The surface this nanobody covers on Vibrio phosphoserine phosphatase is mostly helix and adjoining loop, with a patch of small nonpolar side chains bordered by charged and polar ones. All structures and binding outcomes here are computed predictions, and none comes from an assay.

Target sequence: MNVIFDFDNTLLPEESTVEVLKIALSHKKGGDKTMRYLAEIAPRAFAGRATWQEKLIMLRTAMFVTRQTIDQYVASRVDALDPILKETFRSLTDKGVKLHVISGGYTEWIAPLLDAWEIQYDQLTANRFIWLGNRVLSIRPSPLLSSKGKVQVIEQWKSQHKTTGKFIIVGDGSADQDTLRYHASDAFVSAEYFQNNQLPSMERMRRASTPAEVGQHIDHFLTQLSPAA

Starting nanobody: QVQLQESGGGLVQAGGSLRLSCAASGSGFSIVGMGWYRQAPGKQRELVAHSISGGITEYADSVKGRFTISRDNAKNTVYLQMNSLKPEDTAVYYCNALVRRSSLLYSSYWGQGTQVTVSS

Backbone model:
Amino acid sequence: MNVIFDFDNTLLPEESTVEVLKIALSHKKGGDKTMRYLAEIAPRAFAGRATWQEKLIMLRTAMFVTRQTIDQYVASRVDALDPILKETFRSLTDKGVKLHVISGGYTEWIAPLLDAWEIQYDQLTANRFIWLGNRVLSIRPSPLLSSKGKVQVIEQWKSQHKTTGKFIIVGDGSADQDTLRYHASDAFVSAEYFQNNQLPSMERMRRASTPAEVGQHIDHFLTQLSPAA
Amino acid sequence: QVQLQESGGGLVQAGGSLRLSCAASGSGFSIVGMGWYRQAPGKQRELVAHSISGGITEYADSVKGRFTISRDNAKNTVYLQMNSLKPEDTAVYYCNALVRRSSLLYSSYWGQGTQVTVSS
């Protein structure tokens, strides 16, 4: 049995890429206007509908991110994980469940945060930057830059025989729900406790209105999907 | 690995001052930042102040103007000067140190905590 966690608005009560960019732009003239403009274009870019000029603005903005930006972000979130979610990870590990994290955020802060929170996990797949010294040069190509990326990553794991068995995904967004819709995952726990995107109901879906309900719904699906008693 | 020793807690009357210290010792890893968190009974632990490499400091809104964080990098020690203390500041104060081992590998270390009690 495998459980996959989204990161933003599931484990961390915010959109991490947005908060990192706020730090990177905090001392730049026009930073607030740039952040507002990015909020307008990012959904189109995620859906594959951004113009070439909009993609260039997103890339130029990412180039303001430095290793110190990431250090500052990670340092300020070392205690951000809800203790109930931390206990859920520990409990699932004790049951022999394989734990994975898939995120459209960036490995450069997600991996350090999981480490700082002392979270045990089997796999992490997220976006990555390409670096020139201490500054971001570019963004590494990845399926996780698009709305269908999580489906593609899970399918790639299965084709490479890195994971076997059933998958329960926990997340707040339509990209997480799509993994169930397209049969990459077998069950979905909708994380509705940091934000609620009001995702439509479907078979093998349960809603967690509190962090405590995440573990309860996972346990339900572990029983429902288990081949043995 | 890294060991943290807090000191300077205690009992103080409202309006008073305390100075907390936290010294880091252990392996020669690069310390990215050091900071203070606090936890009152029945409440979640919260950030009080961070001192991050490059001279960056961050404060919780509830302590701005009253608390000052400072850092002696040569001693790997962080200090929290707490002035104008209020009963609401009563909590266990924890030191945290964040260490970078590589570009993708960080470790977080916590002290054992020191009690601060502010009487009215």

Numbering runs sequentially along each chain, with no antibody scheme. At the start, the binder's CDR3 lays L98 and Y106 against the nonpolar patch around target V74, while its R100 forms a salt bridge with target D71. CDR2 lies along target Q68, Q72, A75 and S76, and the framework meets target V78 and D79. Each mutant is made from the best design so far, which I call the parent sequence.

The first mutant is L to I at position 104 in CDR3, and predicted binding heads sharply downward. The leucine rests against target T107 and E108, whereas the mutant has no reliable placement on the target. Isoleucine is just as greasy but branches closer to the backbone, so shape is the likely problem.

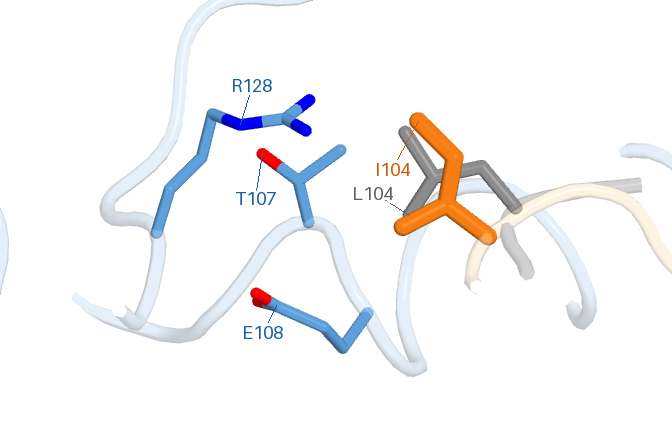
L to I at position 104 beside target T107, E108 and R128, with the old side chain gray, the new one orange and target residues blue. Only one of the repeated predictions is pictured each time, with dashes for its possible hydrogen bonds; the text follows the consensus of the predictions, so the two can differ.

S to D at position 108 in CDR3 is flagged as far down in predicted affinity. The serine touches target A116, and with aspartate the model finds no convincing complex. A carboxylate is costly to pull out of water, and an alanine neighbor probably offers nothing in return.

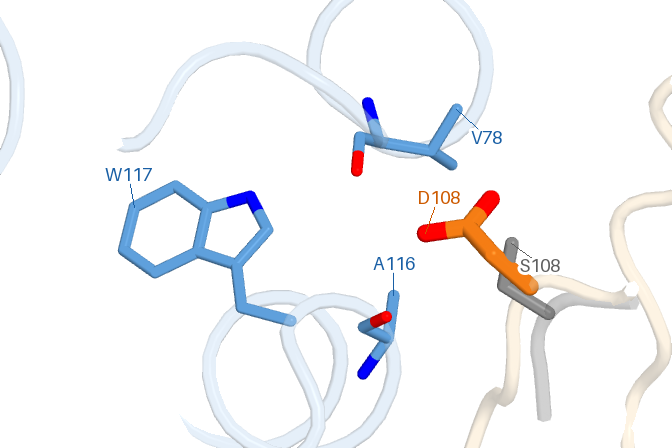
S to D at position 108, laid onto the parent's pose, with target V78, A116 and W117.

Judged against the parent sequence, L to P at position 104 confers greatly diminished predicted binding. The leucine's contacts with target T107 and E108 give way to an uncertain pose. Proline has less reach and restricts the backbone, and either could unsettle this loop.

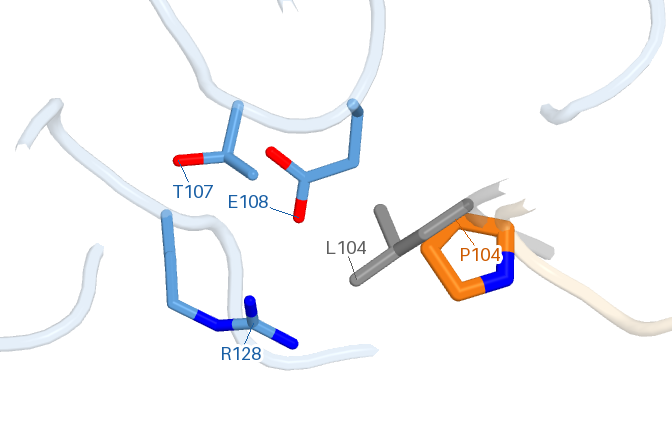
L to P at position 104, with target T107, E108 and R128.

Carrying H to D at position 50 in CDR2, the binder is badly impaired in modelled binding. The histidine hydrogen bonds to the backbone of target A75 and leans on S76. The mutant cannot be placed with confidence, perhaps because the shorter, charged aspartate is a poor substitute in both roles.

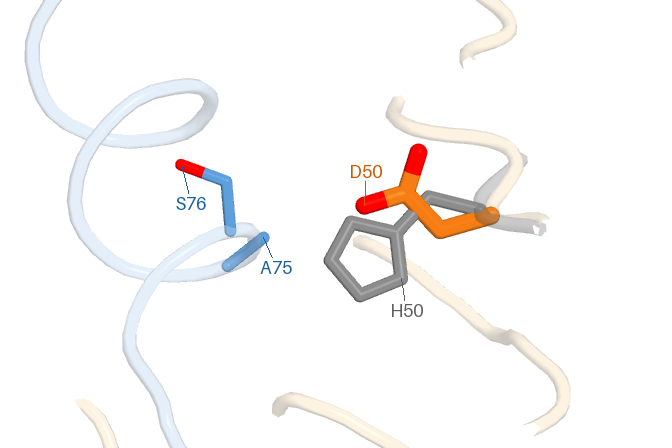
H to D at position 50, laid onto the parent's pose, with target A75 and S76.

With Y to I at position 106 in CDR3, the binder is expected to bind less readily. The tyrosine does two jobs, hydrogen bonding to target D71 and covering V74 and P112. Isoleucine has neither the hydroxyl nor the broad ring, which plausibly explains the loss, though there is no dependable pose to check.

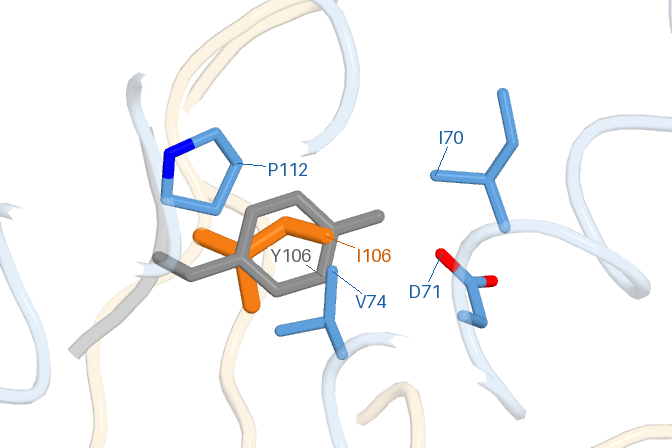
Y to I at position 106, with target I70, D71, V74 and P112.

The next mutant pairs S to D at position 103 with S to V at position 108, and the predicted direction of binding is upward. Binder S103 only grazes target R67, while D103 lies against it and forms a salt bridge. Binder V108 keeps the contact with target A116 and adds V78, a reasonable nonpolar match. Elsewhere, binder L104 picks up target R128 and binder Y106 settles against target D71, while binder Y37 and L98 release target V78 and binder I52 releases target A75. The two mutations arrive together, so neither gets sole credit. Both go into the parent sequence.

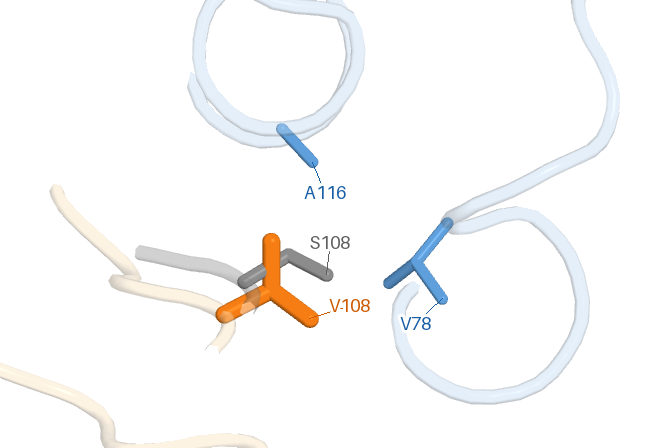
S to V at position 108, with target V78 and A116.

D to G at position 103 registers as a drop in predicted affinity. Glycine makes no lasting target contact, so the salt bridge to target R67 goes, and binder L104 also loses target R128. That suggests the aspartate is useful, although glycine may also loosen the loop.

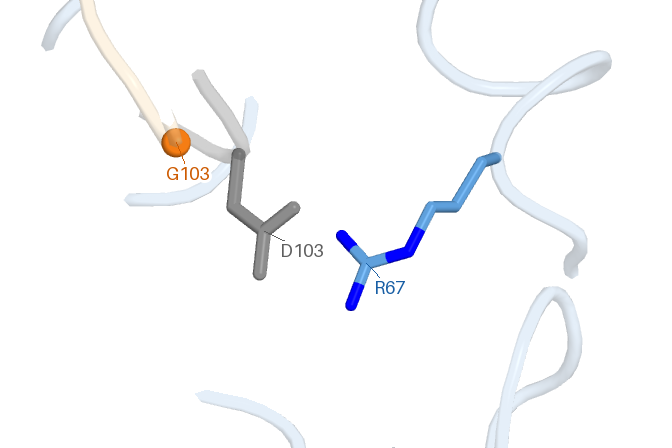
D to G at position 103, with target R67.

Compared with the parent sequence, N to D at position 96, at the base of CDR3, gives much weaker computed binding. Both side chains only brush target V78, and binder Y37 actually regains its contact with that residue, so the contacts don't explain the result. One possibility is the cost of a charge in a sheltered spot without a partner.

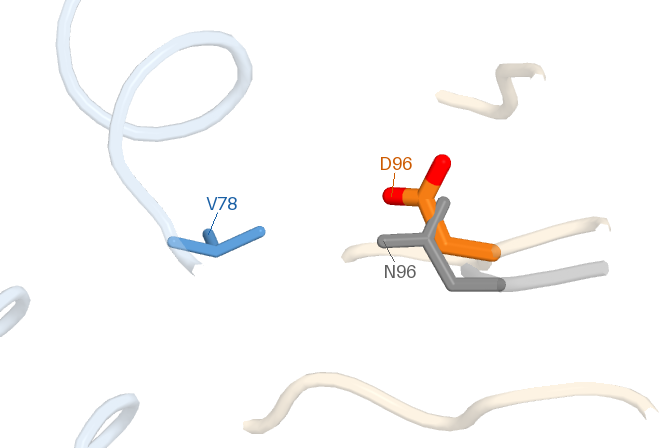
N to D at position 96, with target V78.

Carrying H to E at position 50, the binder is severely impaired in predicted binding. The histidine lies against target A75 and S76 and bonds to the A75 backbone, while the glutamate mutant has no trustworthy pose. Acids of two lengths now fare alike, which points to the charge or the missing ring more than to reach.

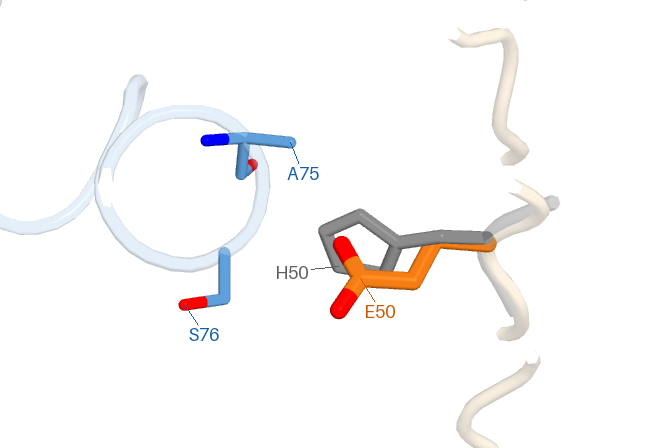
H to E at position 50, laid onto the parent's pose, with target A75 and S76.

Given G to A at position 33 in CDR1, the binder is predicted to bind more readily. Glycine has no consistent contact, and the added methyl just reaches target A75, while binder V108 loses target A116. That is little to account for a gain, so a steadier backbone may contribute. A33 joins the parent sequence.

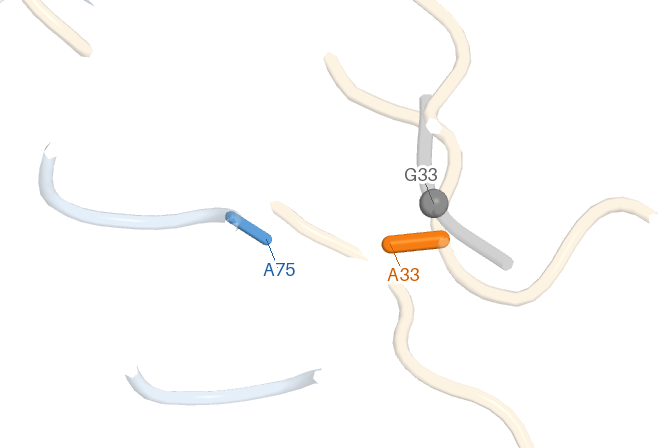
G to A at position 33, with target A75.

For L to F at position 104 together with L to R at position 105, predicted binding shows no real movement. Binder F104 trades target T107 and R128 for R67, I70 and W131, keeping E108. Binder R105 forms a salt bridge with target D115, which the leucine hardly reaches. Binder V108 recovers target A116, but binder D103 stops packing against target R67 and framework Q44 loses target P83. The gains and losses may cancel, and neither mutation is kept.

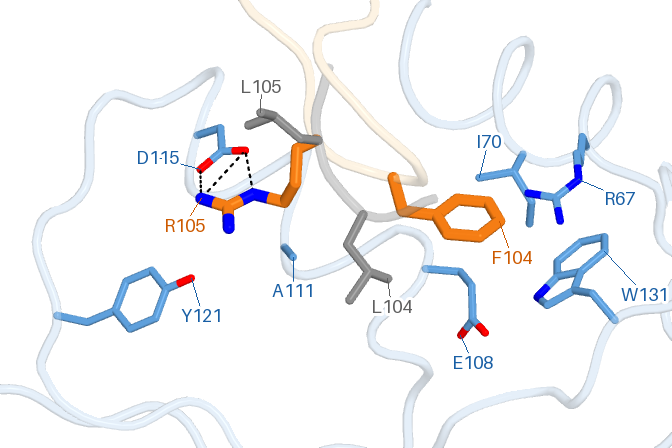
L to F at position 104 and L to R at position 105, with target R67, I70, E108, A111, D115, Y121 and W131.

L to D at position 98 in CDR3 is flagged as a large fall in predicted affinity. The leucine sits on target V74 and A75, in the middle of the nonpolar patch, and the mutant yields no credible complex. Aspartate would remove that packing and bury a charge, a likely double penalty.

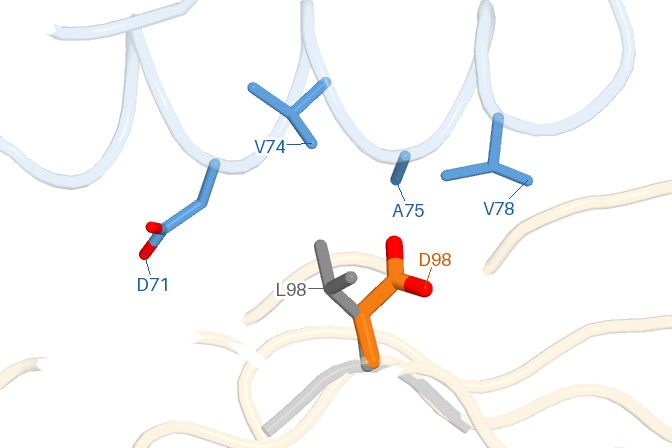
L to D at position 98, laid onto the parent's pose, with target D71, V74, A75 and V78.

Judged against the parent sequence, V to Y at position 32 in CDR1 confers far poorer modelled binding. The valine fits against target D71, which binder R100 and Y106 also engage. The mutant's placement is unresolved, but a large ring could well crowd this busy spot.

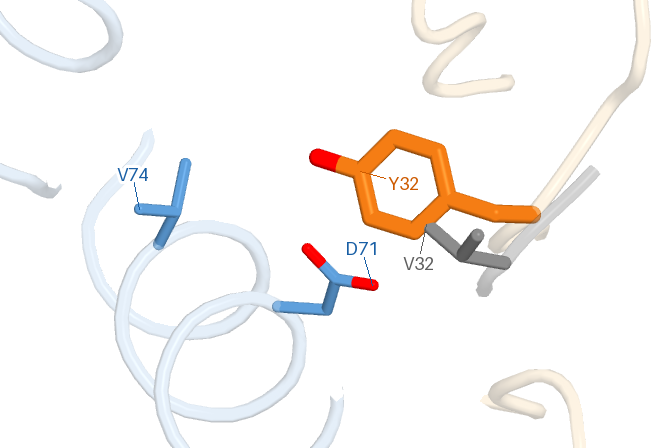
V to Y at position 32, with target D71 and V74.

Carrying both L to R at position 98 and L to G at position 104, the binder is heavily impaired in predicted binding. The first leucine covers target V74 and A75, the second covers target T107, E108 and R128, and without them no reliable pose emerges. A bulky charge on the nonpolar patch and a missing side chain in the loop could each hurt, and this mutant cannot separate them.

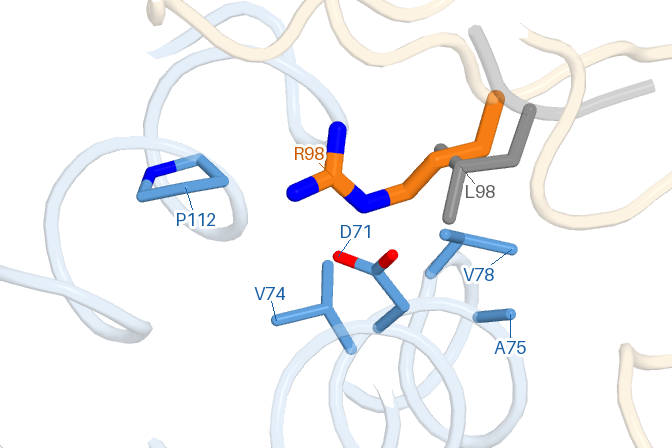
L to R at position 98, with target D71, V74, A75, V78 and P112.

With G to Y at position 54 in CDR2, the binder is expected to bind less readily. The glycine only skims target Q68, while tyrosine lies against it and hydrogen bonds to it. However, the backbone of binder S53 loses its own hydrogen bond to target Q68. The new bond merely replaces an old one, and the turn may prefer glycine's backbone freedom.

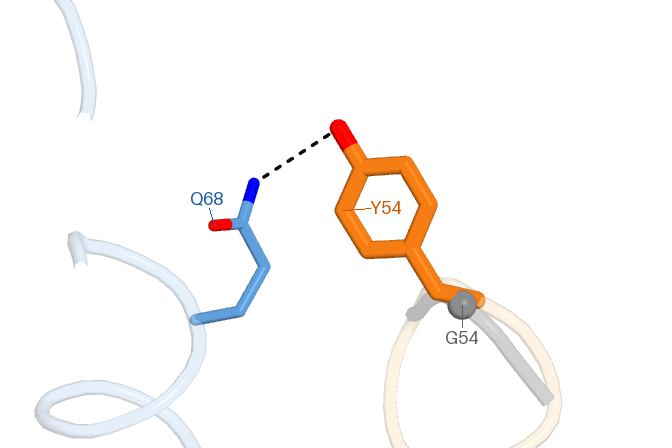
G to Y at position 54, with target Q68.

For A to R at position 33, the predicted trend in binding is about flat. Arginine turns alanine's light touch on target A75 into real packing and a hydrogen bond to its backbone, but the binder shifts. Binder R100 now presses on target D71 and R67, the latter a like charge. Framework Y37 loses its packing on target D79, framework R45 loses its salt bridge there, and framework Q44 leaves target P83. The local gain seems to be spent elsewhere, and the parent sequence keeps alanine.

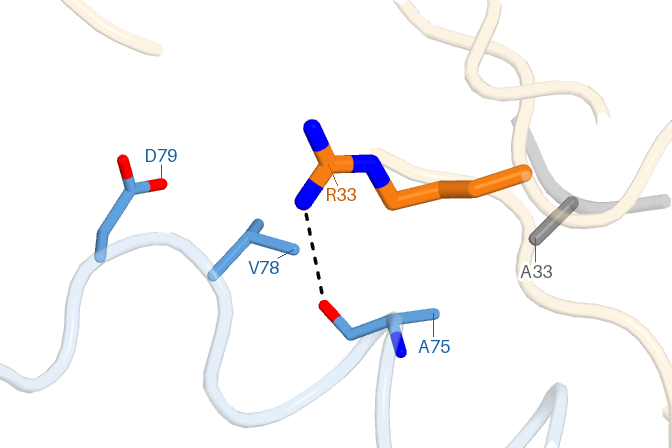
A to R at position 33, with target A75, V78 and D79.

V to Q at position 108 is flagged as far up in predicted affinity. The valine rests on target V78, whereas glutamine makes only glancing contact with V78 and A116, so local packing doesn't explain the gain. Elsewhere, binder Y37 gains a hydrogen bond to target D79, binder I52 regains target A75, and binder E58 meets target S76. In exchange, binder R45 loses its salt bridge to target D79, binder S53 its bond to target Q68, and binder Q44 its contact with target P83. My inference is that glutamine lets the interface seat better without the charge that aspartate brings here. The mutation is kept.

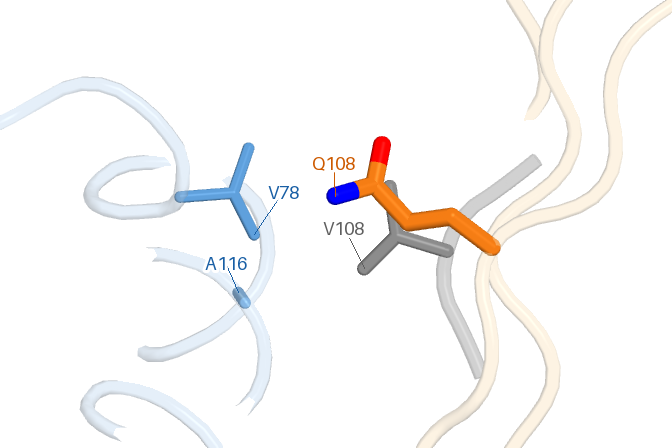
V to Q at position 108, with target V78 and A116.

That mutant is the best design overall, with far better predicted binding than the start. Its net mutations are G to A at position 33, S to D at position 103 and S to Q at position 108.

Final nanobody: QVQLQESGGGLVQAGGSLRLSCAASGSGFSIVAMGWYRQAPGKQRELVAHSISGGITEYADSVKGRFTISRDNAKNTVYLQMNSLKPEDTAVYYCNALVRRSDLLYSQYWGQGTQVTVSS

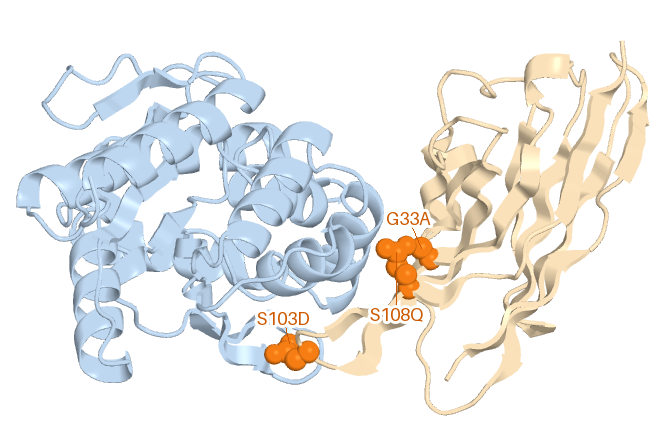
The whole final complex, with the target pale blue, the binder pale orange and the side chains that differ from the start as orange spheres.

For this target, the predictions favor a binder that covers the nonpolar center with CDR3 and pairs charges around it. That means leucine at 98 over target A75, tyrosine at 106 spanning target D71, V74 and P112, and leucine at 104 against target T107, E108 and R128. Phenylalanine at 104 is tolerated, at least alongside arginine at 105. Aspartate at 103 bridges target R67 and R128 in the final model, despite sitting near target E108. Binder R100 on target D71, Y37 on target D79, and I52 and I56 on target Q72 also carry the interface, though no mutant tests them.

Around those anchors, the predictions favor a compact valine at 32, alanine over glycine at 33, glycine at 54 and a neutral glutamine at 108. They also prefer histidine to either acid at 50, although it is not among the final model's main contacts. They disfavor aspartate at 96, 98 and 108, tyrosine at 32 and 54, isoleucine or proline at 104, and isoleucine at 106. An added acid is favored only where a target arginine is there to meet it, and a new contact has to be weighed against what it displaces elsewhere.